Side-chain replacements in an antibody Fv against a Streptomycetaceae protein

The target was a methylated-DNA-[protein]-cysteine S-methyltransferase DNA binding domain-containing protein from Streptomycetaceae, or possibly one domain of it: MTDSGTDDGEGALPPFAESVLDLTERIPPGRVMTYGDVAEYLGEGGPRQVGRVMALYGGAVPWWRVIRADGALLPGHEQRALARYREEGTPLRSTAGRGPARGSRAAEDLPRVDLKLARWDGR

The starting binder was an Fv with heavy (HC) and light (LC) chains: VH: EVQLQESGPSLVKPSQTLSLTCSVTGVSISEYLWNWIRKFPGNKFEYMGYIGFAGPTEYNPSLKSRISFTRDTSKNQFYLKLNSVTTEDTATYYCAIKRGTIWGAGTTVTVSS VL: DVVMTQSPVSLPVSLGDQASISCRSSQSLLYSNGNNYLHWFLQKPGQSPKLLIYKASNRASGVPDRFSGSGSGTDFTFKISRVEAEDLGVYFCFQNFQYPVTFGGGTKLEIK

In silico complex, binder last:
């Protein structure tokens, strides 16, 4: 927040998308909001609409801090998200399932964000 | 610095498929929303649609099911495919990013028999 | 689709004159946050389009202060306080309030 990126706020971003991305920029490192949390905070839209904004426009903001309610990582970007969570100290939980066993793919064993610990209340 | 360059055929026959490439340097295409826009003779612009940061696409309804976008993040390129072209598809085609602040130079495509 | 109507089609000026261009939309572009999602760009001959004004009145980075935008709702105006030779080209308004993005028909600024 102290090093605001004026190039991220400049240009012709659609109004709801702009609101979602501006809020995303305010989420502290190590904290997250769900798609529903963002919609509730803005008083507009729903989790589906927020998720679509993140999938379309999220690349220039800390997109890994806005997630699904089940804590699942953004499909296709799981390794990038995990690297950021480890860097920021975001609480993670292991998925229910197998240990480091041979019957599991690495992507299917990826941890999820621990929403009980990581959820940001907007303050 | 971010640079965009459109490439593809300058002449396409009616009923064929137009295929265009946007080549990008200076930024990864996996980080932004990417747009295709075209300009008809007479200064008429038409927004064609986009491919989003995580891959979803949306197309202008005026192009119906004739259009598709894809990308290759390893080559840092994204692509436009427009099926069943007619002379009304003659235009200059642009790719663009960063909320409309950075556009390619455009590539002119003529549809003619 | 939101229809954007731009006037005049051609605007002949002398260097140093003020230029004024109008853009009207078929529906309000004003959002609940107080912003108007109406934007202006210039395309000079042989060049890529360049964003000049975003959200009705904000100058894009590097755009001289002789360029300005105003208006709200459905009526918008773009002005150049003193036209210079480098300002010649075609000016367009566009909206991204409602998908799909739609454009005005352009105003050609030219020397009379």
């Amino acid at each position: 927040m102290t090093d605001s990126g004026t190039d991220d706020g400049e240009g012709a971003l659609p109004p709801f998308a702009e609101s979602v991305l501006d809020l995303t920029e305010r989420i502290p490192p190590g904290r997250v909001m769900t798609y529903g949390d963002v919609a509730e905070y803005l008083g507009e839209g729903g989790p589906r609409q927020v998720g679509r904004v993140m999938a379309l426009y999220g690349g220039a903001v800390p997109w890994w801090r806005v997630i699904r309610a089940d804590g699942a990582l953004l499909p296709g970007h799981e390794q990038r998200a995990l690297a950021r969570y480890r860097e920021e100290g975001t609480p993670l939980r292991s998925t229910a399932g197998r240990g480091p066993a041979r019957g599991s793919r690495a992507a299917e064993d990826l941890p999820r964000v621990d929403l009980k610990l990581a959820r940001w209340d907007g303050r | 610095e971010v640079q965009l360059q459109e490439s593809g055929p300058s002449l396409v026959k009616p009923s064929q498929t137009l295929s265009l490439t946007c080549s990008v340097t200076g930024v990864s295409i996996s980080e932004y929303l990417w747009n295709w826009i075209r300009k008809f003779p007479g200064n008429k612009f038409e927004y064609m649609g986009y491919i989003g940061f995580a891959g979803p696409t949306e197309y202008n309804p005026s192009l119906k099911s004739r259009i598709s976008f894809t990308r290759d993040t390893s080559k840092n390129q994204f692509y436009l495919k427009l099926n069943s072209v007619t002379t009304e598809d003659t235009a200059t085609y642009y790719c663009a990013i960063k909320r409309g602040t950075i556009w390619g130079a455009g590539t002119t495509v003529t549809v003619s028999s | 689709d939101v229809v954007m109507t731009q006037s005049p089609v051609s605007l002949p000026v002398s260097l140093g004159d003020q230029a004024s261009i109008s853009c009207r939309s078929s529906q309000s572009l004003l959002y609940s946050n107080g912003n108007n999602y109406l934007h202006w760009f210039l395309q000079k001959p042989g060049q890529s389009p360049k964003l000049l004004i975003y959200k009705a009145s904000n100058r894009a980075s590097g755009v001289p202060d002789r360029f300005s935008g105003s208006g709200s709702g459905t009526d918008f105006t773009f002005k150049i306080s003193r036209v210079e030779a480098e300002d010649l080209g075609v000016y367009f308004c566009f909206q991204n309030f409602q998908y799909p993005v739609t454009f005005g028909g352009g105003t050609k600024l030219e020397i009379k």

Numbering runs sequentially along each chain, not by an antibody scheme. All structures and binding outcomes here were computed, not measured.

The site had two main parts. The target's N-terminal loop and the start of the following helix, roughly E10 to E18, lay against the LC and HC R99. A second helical patch, around target R52, A55 and L56, met CDR-H2, where HC F53 and A54 made backbone-to-backbone hydrogen bonds with it. Each variant was built on the best design so far, the parent, and compared with it.

The first variant combined LC Y37L in CDR-L1 with LC F94V in CDR-L3, and was predicted to be strongly deleterious. In the parent, LC Y37 rested on target P14 and P15 and hydrogen-bonded to target E18, while LC F94 covered target A12. Losing two rings probably left this stretch poorly supported, but the variant could not be placed reliably, and neither replacement could be blamed alone.

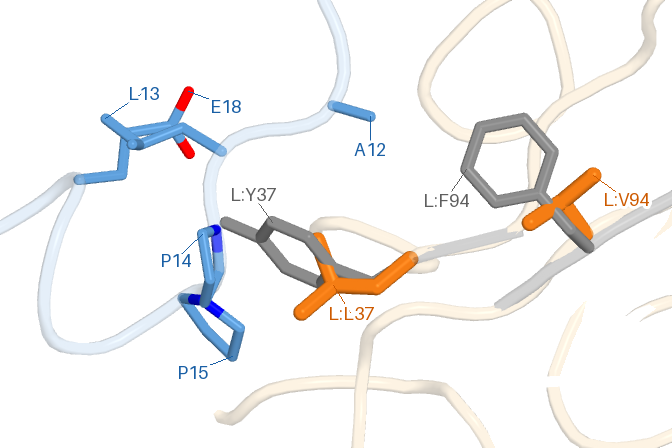
LC Y37L and F94V are laid onto the parent's pose near target A12, P14, P15 and E18, with old side chains gray, new ones orange and target residues blue. These views use one predicted model apiece and draw its polar contacts as dashes; the text follows the consensus of the predictions, so the two can differ.

LC Y31V, in CDR-L1, was predicted to be deleterious. The tyrosine had touched target P15 and E44 and hydrogen-bonded to the latter. Valine, short and nonpolar, kept only the proline contact, and some neighboring packing loosened too.

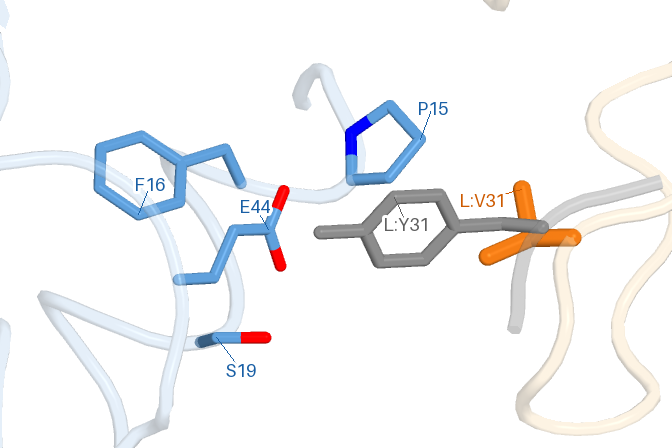
LC Y31V is shown with target P15, F16, S19 and E44.

For LC F94Y the prediction was neutral, and the parent was retained. The added hydroxyl bonded to the backbone of target G11, but the ring left target A12, and HC R99 lost its contacts with target D8 and G11. Gain and losses may have canceled.

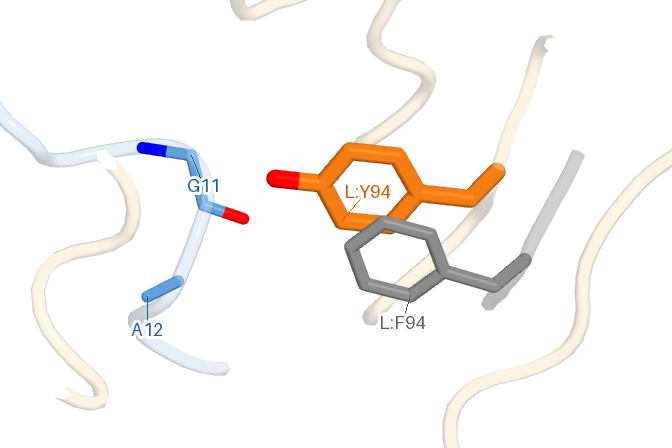
LC F94Y is shown beside target G11 and A12.

Next came HC E31R in CDR-H1 with LC A60L in CDR-L2, a pair predicted to be beneficial. Both original residues had only grazed the target. The arginine now hydrogen-bonded to the backbone of target T6, and the leucine lay against target E10. Nearby, LC L51 reached target G11 and LC S61 added a hydrogen bond to target E10. Longer side chains seemed to engage more of the N-terminal loop, although their separate contributions were unknown. Both were carried forward.

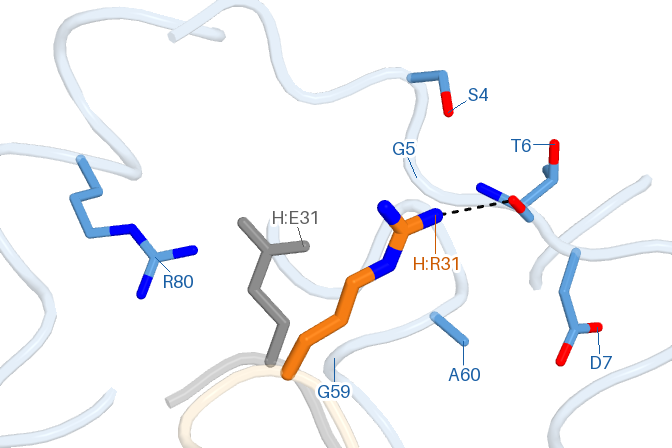
HC E31R is shown among target T6, D7, G59, A60 and R80.

On this new parent, HC G52S in CDR-H2 was predicted to be deleterious. Like the glycine, serine hardly met the target, but its neighbor HC F53 lost its backbone hydrogen bonds to target A55 and L56. Glycine probably allowed a close approach or a loop conformation that even a small side chain disturbed.

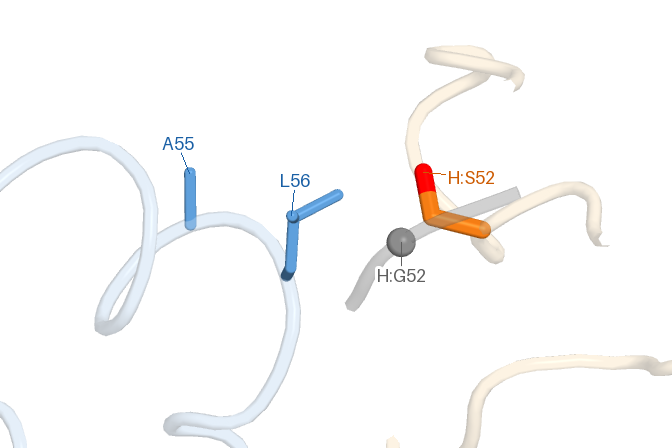
HC G52S is shown next to target A55 and L56.

The prediction for LC Y31A was deleterious. Alanine, like valine before it, still touched target P15 but gave up both the packing and the hydrogen bond with target E44. A regained contact between LC F97 and target P15 did not appear to compensate.

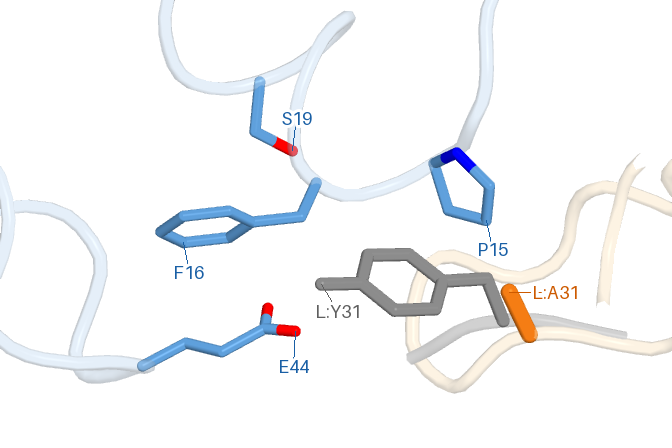
LC Y31A is shown with target P15, F16, S19 and E44.

Together, HC Y50W in CDR-H2 and LC N96E in CDR-L3 were predicted to be highly deleterious. HC Y50 had leaned on target L56, and LC N96 had hydrogen-bonded to the backbone of target A12. No trustworthy pose emerged for the variant. Tryptophan may have been too bulky, and a charged glutamate cannot donate a hydrogen bond as an amide can, but either or both could have been responsible.

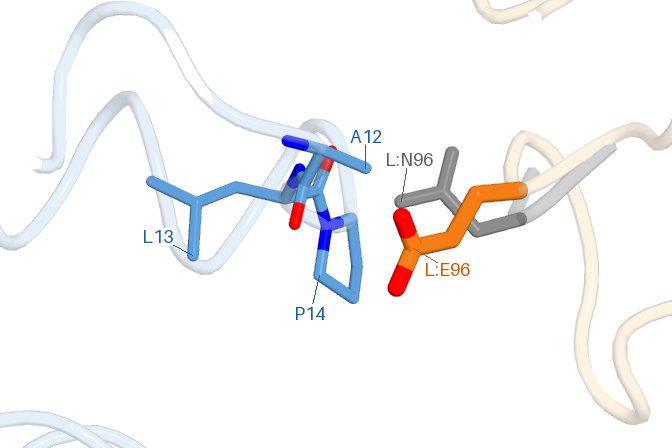
LC N96E is shown near target A12, L13 and P14.

A variant carrying HC P56M in CDR-H2 and LC Y31F was predicted to be deleterious. Methionine stayed on target L56 and exchanged target A55 for R52, while removing proline's restraint on the loop. Phenylalanine preserved the packing against target P15 and E44 but lacked the hydroxyl for the hydrogen bond. That fitted the other LC Y31 results, though the methionine prevented a clean test.

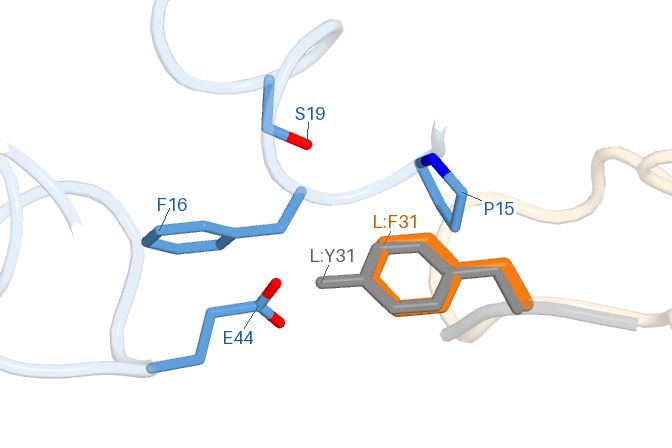
LC Y31F is shown with target P15, F16, S19 and E44.

HC A54L, in CDR-H2, was predicted to be beneficial and joined the parent. Leucine kept the backbone hydrogen bond and packing with target A55 and extended to target L74. Alongside it, HC F53 traded packing on target H77 for L56. The added leucine-to-leucine hydrophobic contact was a plausible source of the gain.

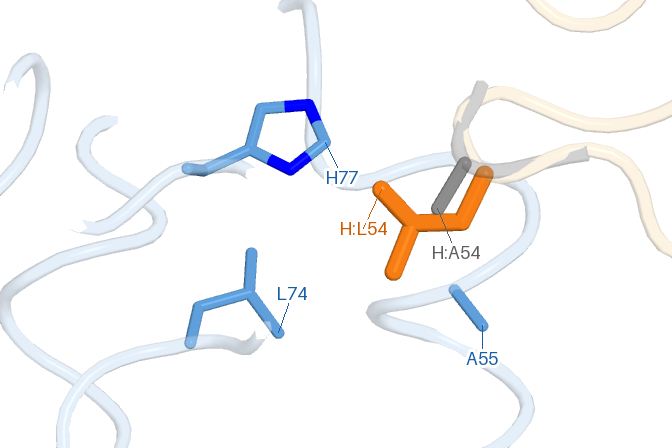
HC A54L is shown with target A55, L74 and H77.

LC Y37W gave a strongly deleterious prediction. The indole still covered target P14 and P15, and even bonded to the backbone of target L13, but the hydrogen bond and packing with target E18 disappeared. LC K55 also stopped packing against that glutamate. An aromatic ring alone was apparently not enough here.

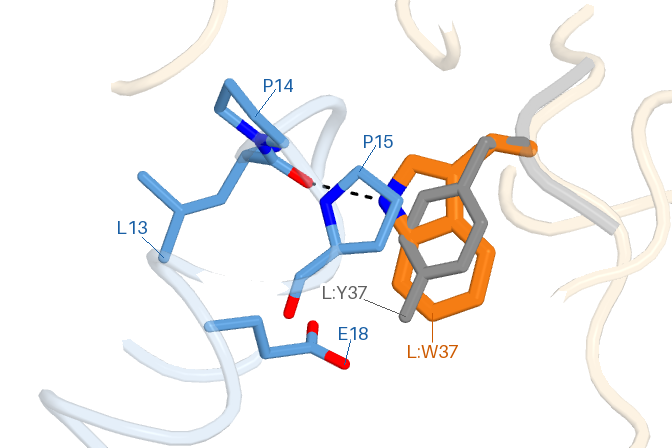
LC Y37W is shown against target L13, P14, P15 and E18.

At the same position, LC Y37R was predicted to be severely deleterious. Arginine could in principle pair with target E18, but the complex was too uncertain to read contacts from. Taken together, the replacements here suggested that tyrosine was valuable for both covering the target prolines and placing a hydroxyl at the glutamate.

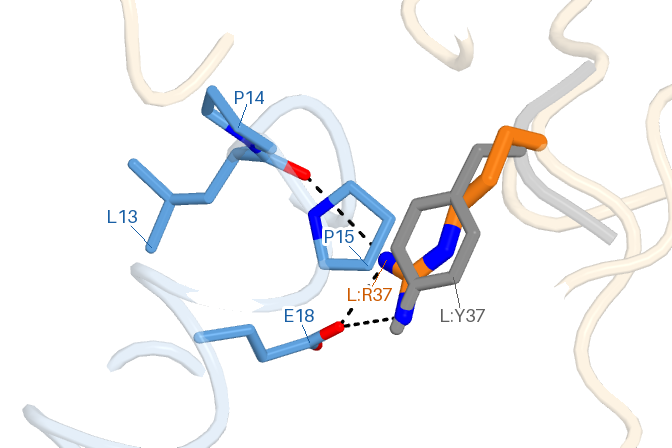
LC Y37R is shown with target L13, P14, P15 and E18.

HC G52V was predicted to be strongly deleterious. Valine made real contact with target L56, yet HC F53 lost its backbone hydrogen bond and packing with target A55. New contacts from HC Y32 and K98 to target T6 did not rescue it. Valine fared worse than serine had, as expected if the position had little room.

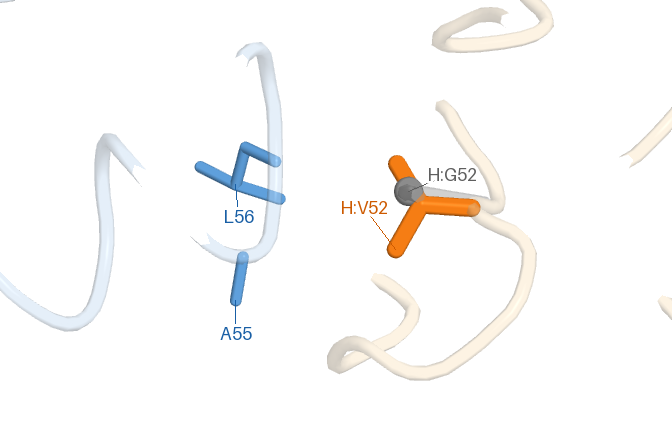
HC G52V is shown beside target A55 and L56.

The charge reversal HC K98E, in CDR-H3, was predicted to be beneficial and was kept. Lysine had only brushed target D7, whereas glutamate settled against target Y57, and HC R99 lost its packing on target A12. The tyrosine contact may have helped, but no new salt bridge appeared, so the contacts did not explain any preference for negative charge.

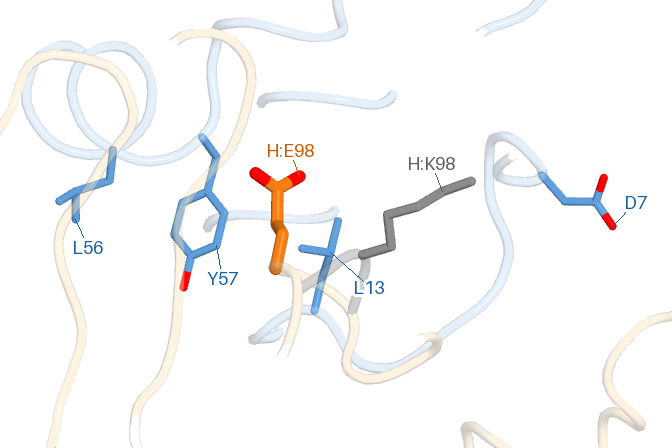
HC K98E is shown among target D7, L13, L56 and Y57.

LC F97T, in CDR-L3, was predicted to be neutral and was not adopted. Both side chains merely skimmed target P15, suggesting a peripheral position. Elsewhere, the HC T57 backbone gained a hydrogen bond to target R52, while LC N96 lost packing on target A12.

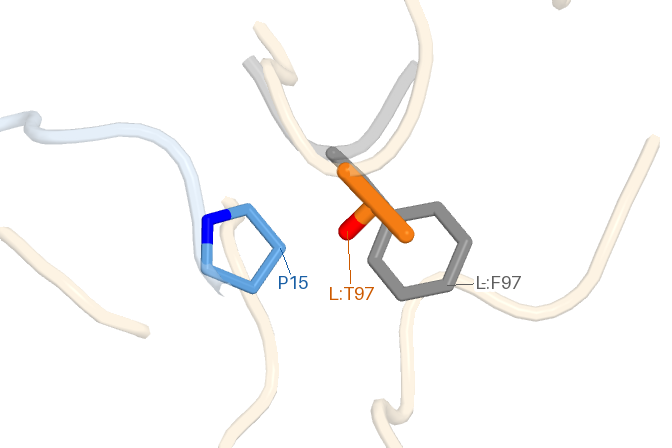
LC F97T is shown next to target P15.

The best design carried HC E31R, A54L and K98E with LC A60L, and was predicted to bind far better than the start, through a confidently modeled interface: VH: EVQLQESGPSLVKPSQTLSLTCSVTGVSISRYLWNWIRKFPGNKFEYMGYIGFLGPTEYNPSLKSRISFTRDTSKNQFYLKLNSVTTEDTATYYCAIERGTIWGAGTTVTVSS VL: DVVMTQSPVSLPVSLGDQASISCRSSQSLLYSNGNNYLHWFLQKPGQSPKLLIYKASNRLSGVPDRFSGSGSGTDFTFKISRVEAEDLGVYFCFQNFQYPVTFGGGTKLEIK

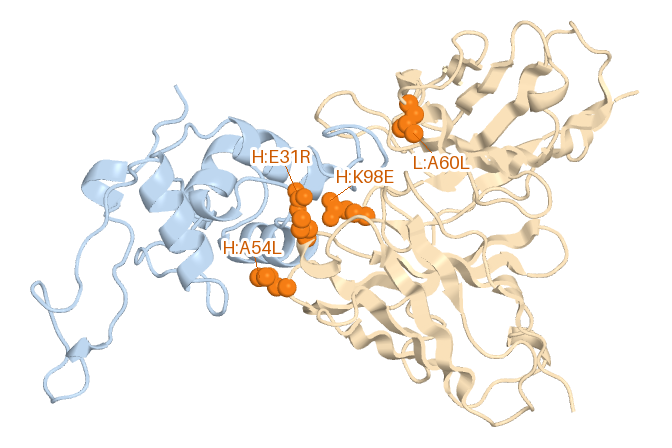
The final complex is shown with the target pale blue, the binder pale orange and the side chains that differ from the start as orange spheres.

Overall, the predictions favored a binder that held both parts of the site. On the N-terminal side, they favored tyrosines at LC 31 and 37, with rings on target P15 and hydrogen bonds to target E44 and E18, respectively. Around these, LC K55 paired with target E18, and LC N96 and HC R99 bonded to the target loop's backbone. On the helical patch, they favored glycine at HC 52, apparently preserving the backbone bonds of HC F53, and leucine at HC 54 to reach target L74. Glutamate was preferred to lysine at HC 98, near target Y57. HC R31 and LC L60 were favored as a pair, although only the leucine remained among the final model's main contacts. LC F94Y and F97T were tolerated without gain. The changes to avoid were replacing either CDR-L1 tyrosine, adding a side chain at HC 52, and combining HC Y50W with LC N96E.